Reading a nanobody interface with a Clostridium HicB antitoxin

The target is a HicB family antitoxin from a Clostridium type II toxin-antitoxin system, possibly a single domain of the protein.

Target sequence: MNVKLKIPVIIYKEGDTFTAEYVGLKNIEYGYSTLEELKKDFIKGIESGIEGLVEHNLSIPDTETIIKELRGELELQSFEMIQSIEFIEYTITA

Starting nanobody sequence: DVQLVESGGGLVQPGGSLRLSCAASESIEGVLLDAWYRQGPGEQRELVAVILLGDGEFYADSVKGRFTISRDNAKNMVYLLMSNLRPEDTAVYYCNRDGGPPWGQGTQVTVSS

Predicted starting complex, target first:
Amino acid sequence: MNVKLKIPVIIYKEGDTFTAEYVGLKNIEYGYSTLEELKKDFIKGIESGIEGLVEHNLSIPDTETIIKELRGELELQSFEMIQSIEFIEYTITA
Amino acid sequence: DVQLVESGGGLVQPGGSLRLSCAASESIEGVLLDAWYRQGPGEQRELVAVILLGDGEFYADSVKGRFTISRDNAKNMVYLLMSNLRPEDTAVYYCNRDGGPPWGQGTQVTVSS
């Protein structure tokens, strides 16, 4: 069974480093020196997040859950910390 | 895939209003998030407003209460209504759909006394 998702990645900038939060996947990757390095890791970050969910016997989120979590992050975060929000399509074989 | 064209910018006095438009070349079905960013002279591009699928609107603190993002799905349009404009709002404004490139050319907003 294949599940196609759009994964929101919130990219934060703090000083000279960037952080990727993979919304819905419980994965935050810190310490990138450039946006290019961060973006090259999108697929690896998604896969690491999914592996973590499986390891902890957690469900793979659906789009509704992901959007709910994204809304929650937008309510809490200062936009001045956010560099961008990018959506990455990913297909999960369950 | 989707081409986005910004328009509606111009020169206004402080306290003035403008409505920016973003025309999408394709239907907005399946789009999860539309956003407006801006880039002032010598500055990095910054996130200004977000509208989520469903009904969530979110704003940078610097524009809360003055700017309103909206969509018109039937026309494939995204809008940014700007009121009580300040010199600090001077920037090129870009719309963006589900993040990432390509970026359009943007529309210039200049607020000067």

Numbering runs sequentially along each chain and follows no antibody scheme. All structures and effects of substitutions here are inferred from computational predictions, not measured.

The site combines a helical face, including target I67, L70, R71, L74 and F79, with strands carrying K6 and Q83 to F87. The nanobody meets the strands with L32 and L33 of CDR1, framework Y37 and D98 of CDR3, and the helical face mainly with CDR2. Every substitution is in the nanobody, and each variant is built on and compared with the running best, initially the starting design.

What happens with L32→T in CDR1 and D98→I in CDR3?

Result: Computed binding goes down sharply. L32 lies against target K6, T63, I67 and F87, while the smaller threonine reaches only I67. Isoleucine gives up D98's salt bridge to K6 and backbone hydrogen bond to F87, and nanobody G30 loses its bond to K6. Either substitution could be responsible.

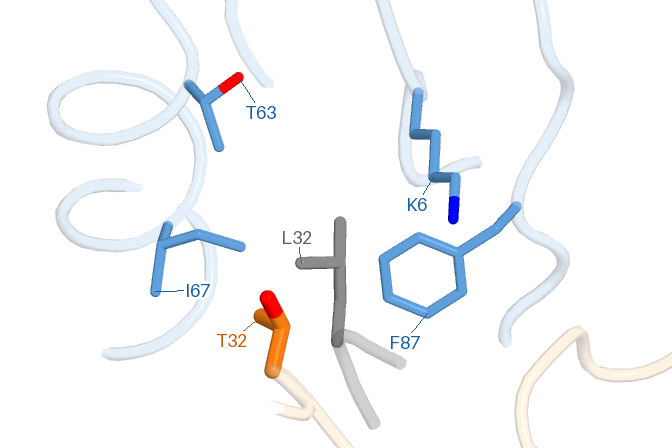
L32→T near target K6, T63, I67 and F87, with the old side chain gray, the new one orange and target residues blue. Each close-up shows one of several predicted models, with close polar atoms joined by dashes; the text follows the consensus of the predictions, so the two can differ.

How does G54→D in CDR2 fare?

Result: It is predicted to be beneficial. The glycine has no lasting contact, whereas aspartate rests against target I67 and forms a salt bridge with R71. That charge pair plausibly outweighs a lost hydrogen bond between nanobody Q44 and target K13. This variant becomes the running best.

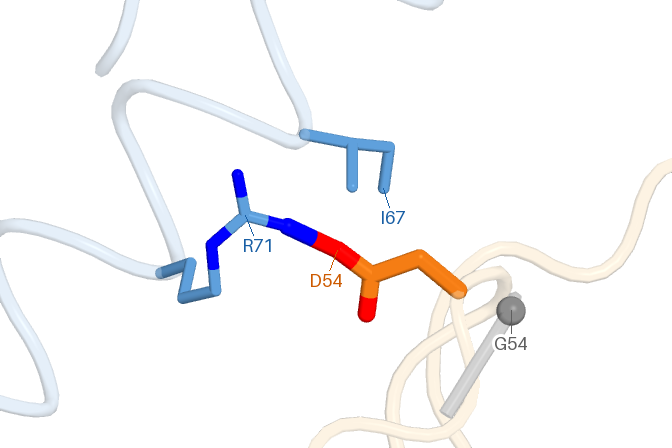
G54→D with target I67 and R71.

What about F58→K in CDR2 together with G100→E in CDR3?

Result: The pair underperforms in silico. The F58 ring lies across target R71, L74, E75 and F79; lysine keeps only E75 and F79. E100 just grazes target K6, where the glycine grazed I85 and E86. Neither new charge finds a salt bridge, and their effects cannot be separated.

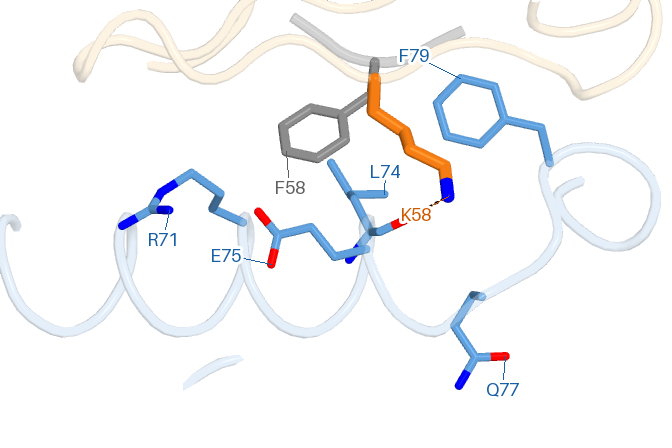
F58→K with target R71, L74, E75, Q77 and F79.

What does D98→W do on its own?

Result: Predicted affinity is lower. Tryptophan retains the backbone hydrogen bond to target F87, but neither the packing against it nor the salt bridge to K6. Nanobody L32 gains contact with target P8, and G99 a backbone bond to I85. Apparently these cannot replace an acid beside K6.

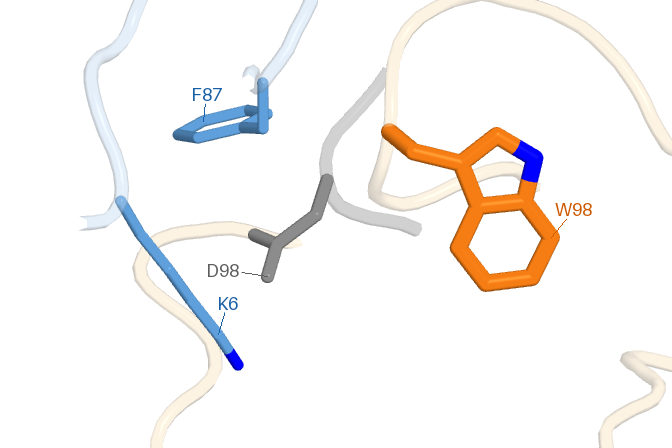
D98→W with target K6 and F87.

And V50→M, in CDR2?

Result: The predicted effect is negative. Valine touches target F79, and the longer methionine adds L74 and I85. However, nanobody L33 loses target I85 and L47 loses I82, suggesting that the extra bulk displaces neighbors that already fit.

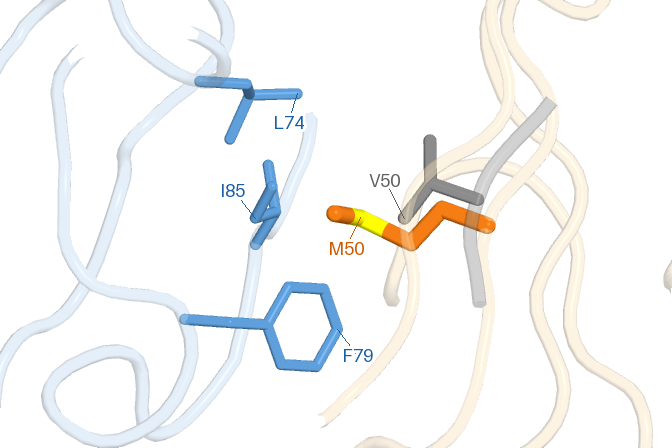
V50→M with target L74, F79 and I85.

What follows from L32→W combined with D98→K?

Result: This pair is predicted to be strongly deleterious. Tryptophan keeps the leucine's contacts and extends to target P8, T63 and I66. Lysine, however, loses the links to K6 and F87, and nanobody Y37 no longer bonds to the I85 backbone. Reversing the charge near K6 is a likely cost, though the tryptophan may contribute.

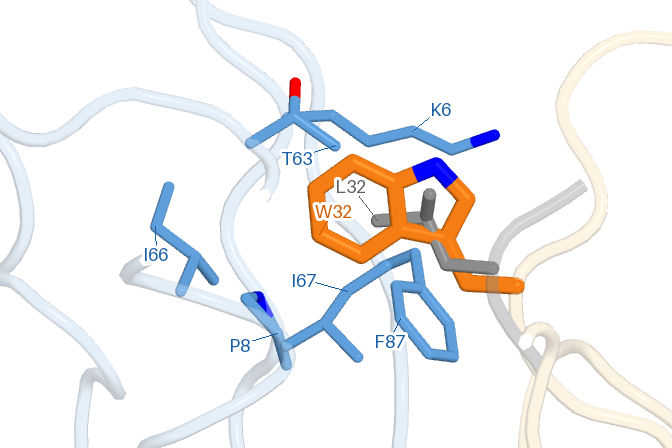
L32→W with target K6, P8, T63, I66, I67 and F87.

How do V31→I and L32→E, neighbors in CDR1, perform?

Result: Computed binding goes down. Position 31 only brushes target K6 with either side chain. E32 stays against I67 and F87 but loses K6 instead of pairing with it, while nanobody L52 loses target L70 and D54 loses I67. A carboxylate may sit poorly between hydrophobic residues.

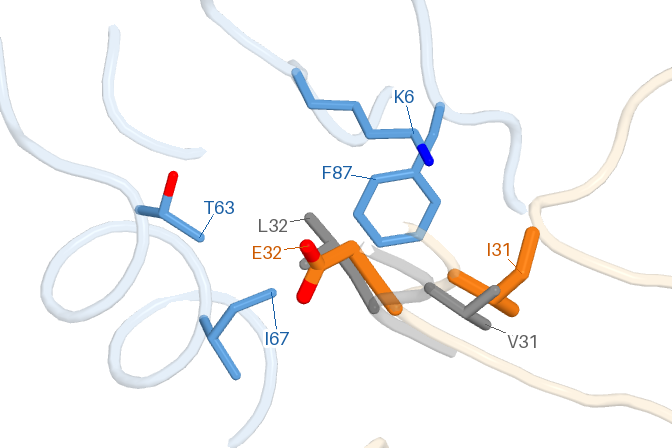
L32→E and V31→I with target K6, T63, I67 and F87.

What is the effect of F58→Y with Y59→E in CDR2?

Result: The variant underperforms in silico. Tyrosine preserves the phenylalanine's contacts and adds a hydrogen bond to target E75, while position 59 skims F79 before and after. The contacts do not explain the decline.

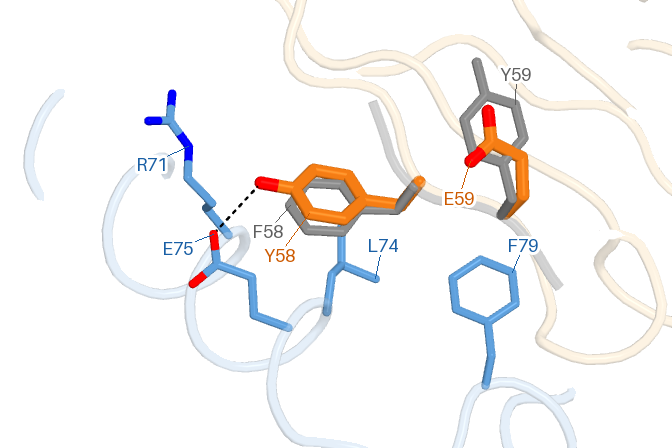
F58→Y and Y59→E with target R71, L74, E75 and F79.

Where do L33→F in CDR1 and F58→W lead?

Result: Predicted affinity is much lower. F33 meets target I85 and F87, as leucine does. W58 trades R71 and E75 for I82 and a hydrogen bond to the L74 backbone. Meanwhile nanobody L47 loses I82 and V50 loses F79, so one or both larger rings may crowd the interface.

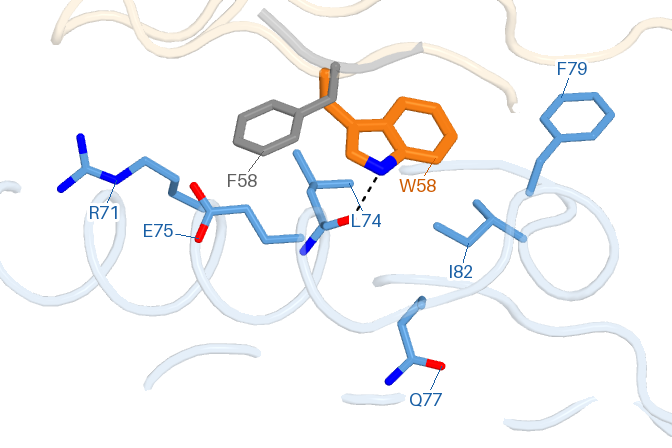
F58→W with target R71, L74, E75, Q77, F79 and I82.

What do G30→D and L33→I do in CDR1?

Result: Together they are predicted to be deleterious. Position 30 keeps its backbone hydrogen bond to target K6, with no added salt bridge. I33 holds F87 but loses I85. Branching nearer the backbone may shorten its reach, although losing glycine's flexibility could also matter.

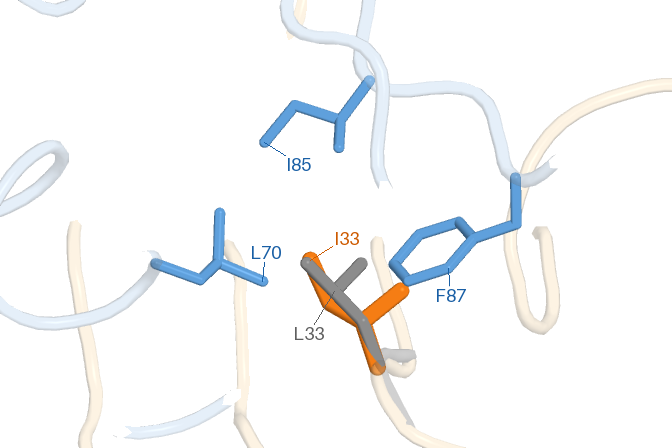
L33→I with target L70, I85 and F87.

What if L32→E is paired with D98→E?

Result: The predicted effect is negative. E98 preserves the aspartate's links to target K6 and F87, and nanobody G99 gains a backbone bond to I85. E32 again loses K6, and D54 again loses I67. The repeated pattern casts suspicion on E32 without isolating it.

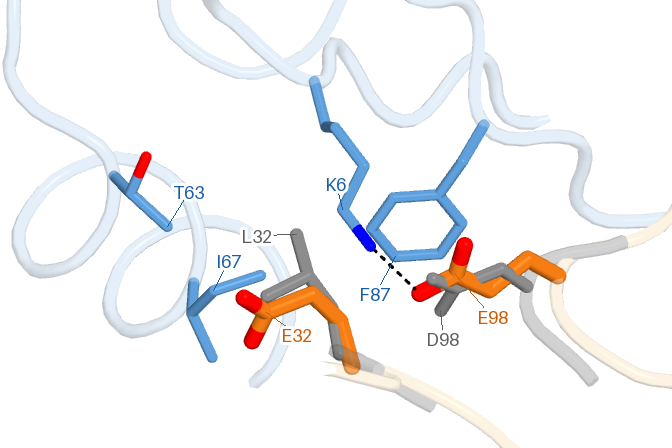
L32→E and D98→E with target K6, T63, I67 and F87.

How does CDR3 respond to G99→K and P101→Y?

Result: The pair is predicted to be neutral. Position 99 shifts from glancing contact with target I85, E86 and F87 to glancing contact with E89, and 101 stays clear of the target. D98 settles against K6 but loses its backbone bond to F87. The running best stands.

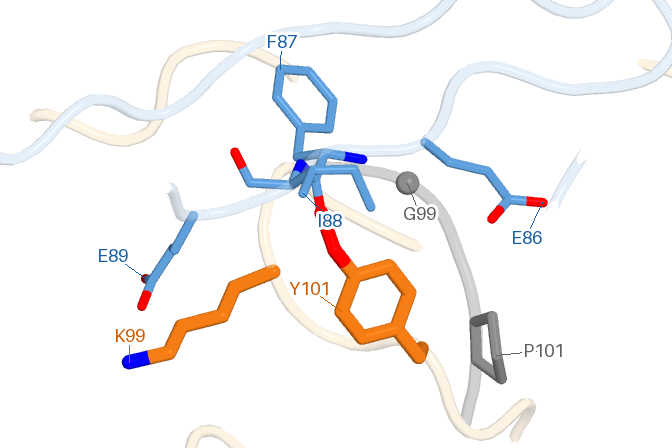
G99→K and P101→Y with target E86, F87, I88 and E89, the old binder superimposed on the new pose.

And to G99→E with G100→F?

Result: Computed binding is essentially unchanged. Both glycines lie at the fringe of the interface; E99 makes no lasting contact, while F100 finds target I88. Nanobody L32 gains P8, and D98 again trades its F87 backbone bond for packing against K6. This stretch seems fairly tolerant, and neither substitution is kept.

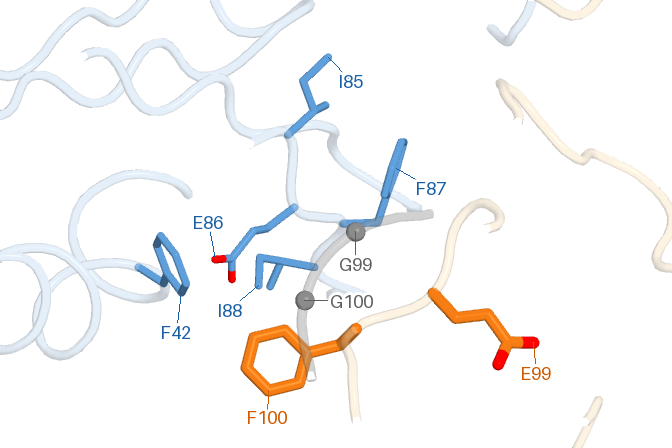
G100→F and G99→E with target F42, I85, E86, F87 and I88.

What comes of D98→T alone?

Result: Predicted affinity is lower. Threonine loses the K6 salt bridge and the F87 backbone bond, merely skimming the target strand. Hydrogen bonds gained from nanobody Q44 to target K13 and from G99 to I85 do not compensate. With tryptophan also unfavorable, the shared loss of negative charge is the likely explanation.

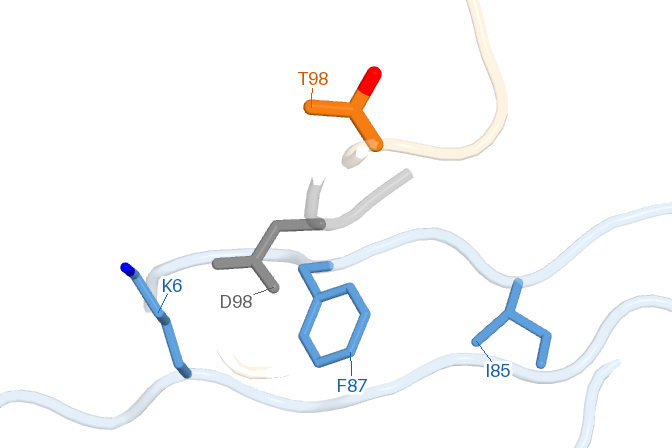
D98→T with target K6, I85 and F87.

What happens when L33→D accompanies G100→K?

Result: Computed binding goes down steeply. D33 loses target I85 and puts a charge against hydrophobic F87. K100, unlike the peripheral glycine, forms a salt bridge with E89, but it also approaches the like charge of K6. Either mismatch could outweigh that bridge and a new backbone bond from nanobody R45 to target Q83.

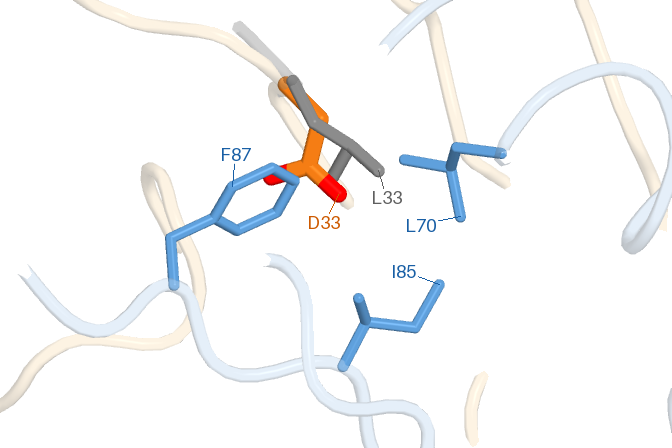
L33→D with target L70, I85 and F87.

How do F58→S and P101→E fare together?

Result: They outperform the running best in silico. Serine keeps only target F79 from the ring's broad footprint, and position 101 remains out of contact. Nanobody L33 also loses I85, and D98 its backbone bond to F87. The contacts do not account for the gain, and neither substitution can be credited alone. Both enter the running best.

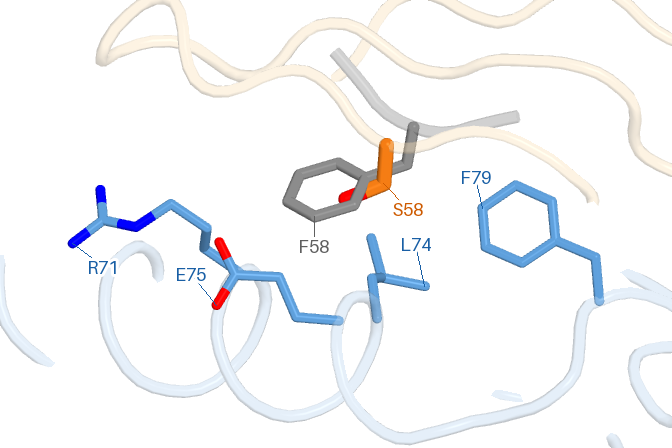
F58→S with target R71, L74, E75 and F79.

What about G56→S in CDR2 with D98→E?

Result: The predicted effect is positive. S56 rests against target R71, which glycine only brushes. The longer E98 keeps the K6 salt bridge and F87 contact, adds packing against K6 and restores the F87 backbone bond. Nanobody L33 regains I85, V50 reaches L74 and L52 reaches I67. The fit appears closer on both sides of the site, though the credit cannot be divided. Both substitutions are kept.

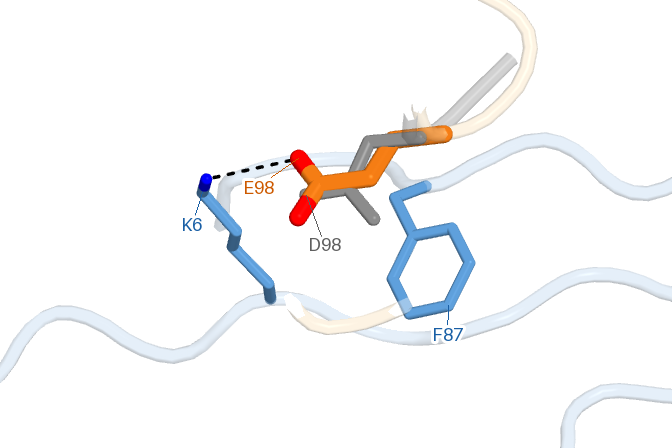
D98→E with target K6 and F87.

That variant is the best overall, carrying G54→D, G56→S, F58→S, D98→E and P101→E. Its interface is confidently modelled, and its predicted binding is far better than that of the starting design.

Final sequence: DVQLVESGGGLVQPGGSLRLSCAASESIEGVLLDAWYRQGPGEQRELVAVILLDDSESYADSVKGRFTISRDNAKNMVYLLMSNLRPEDTAVYYCNREGGEPWGQGTQVTVSS

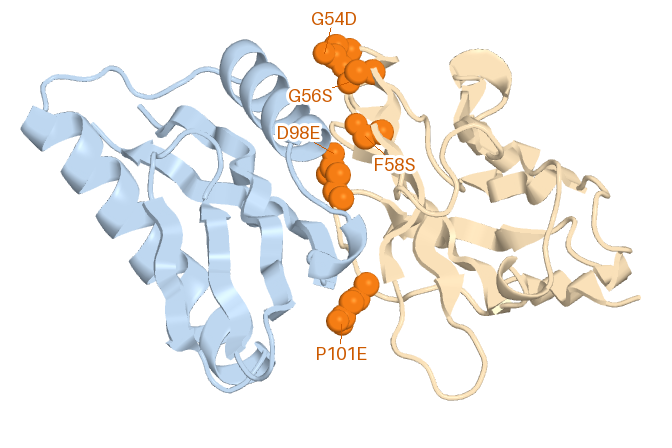
The final complex, with the target pale blue, the nanobody pale orange and side chains that differ from the start as orange spheres.

What, then, does this target want? The predictions favor acids facing its basic residues: aspartate at nanobody position 54 for target R71, and aspartate or glutamate at 98 for K6. These have the clearest support, from single substitutions.

Between them, the predictions favor moderately sized hydrophobic side chains. Nanobody L32 and L33 cover target I67, I85 and F87, while L47, V50 and L52 cover the patch formed by L70, L74, F79 and I82. Y37, G99 and E98 hydrogen bond to the backbone of the target strand. Serines at 56 and 58 suit the best design, though each was tested only with another change, and positions 99 to 101 appear more forgiving.

The predictions discourage removing the acid at 98, methionine at 50 and, less certainly, charges at 32 or 33, positive charge near target K6 and larger rings at 33 or 58. Extra contact alone is a poor guide, especially when a larger side chain gains it at its neighbors' expense.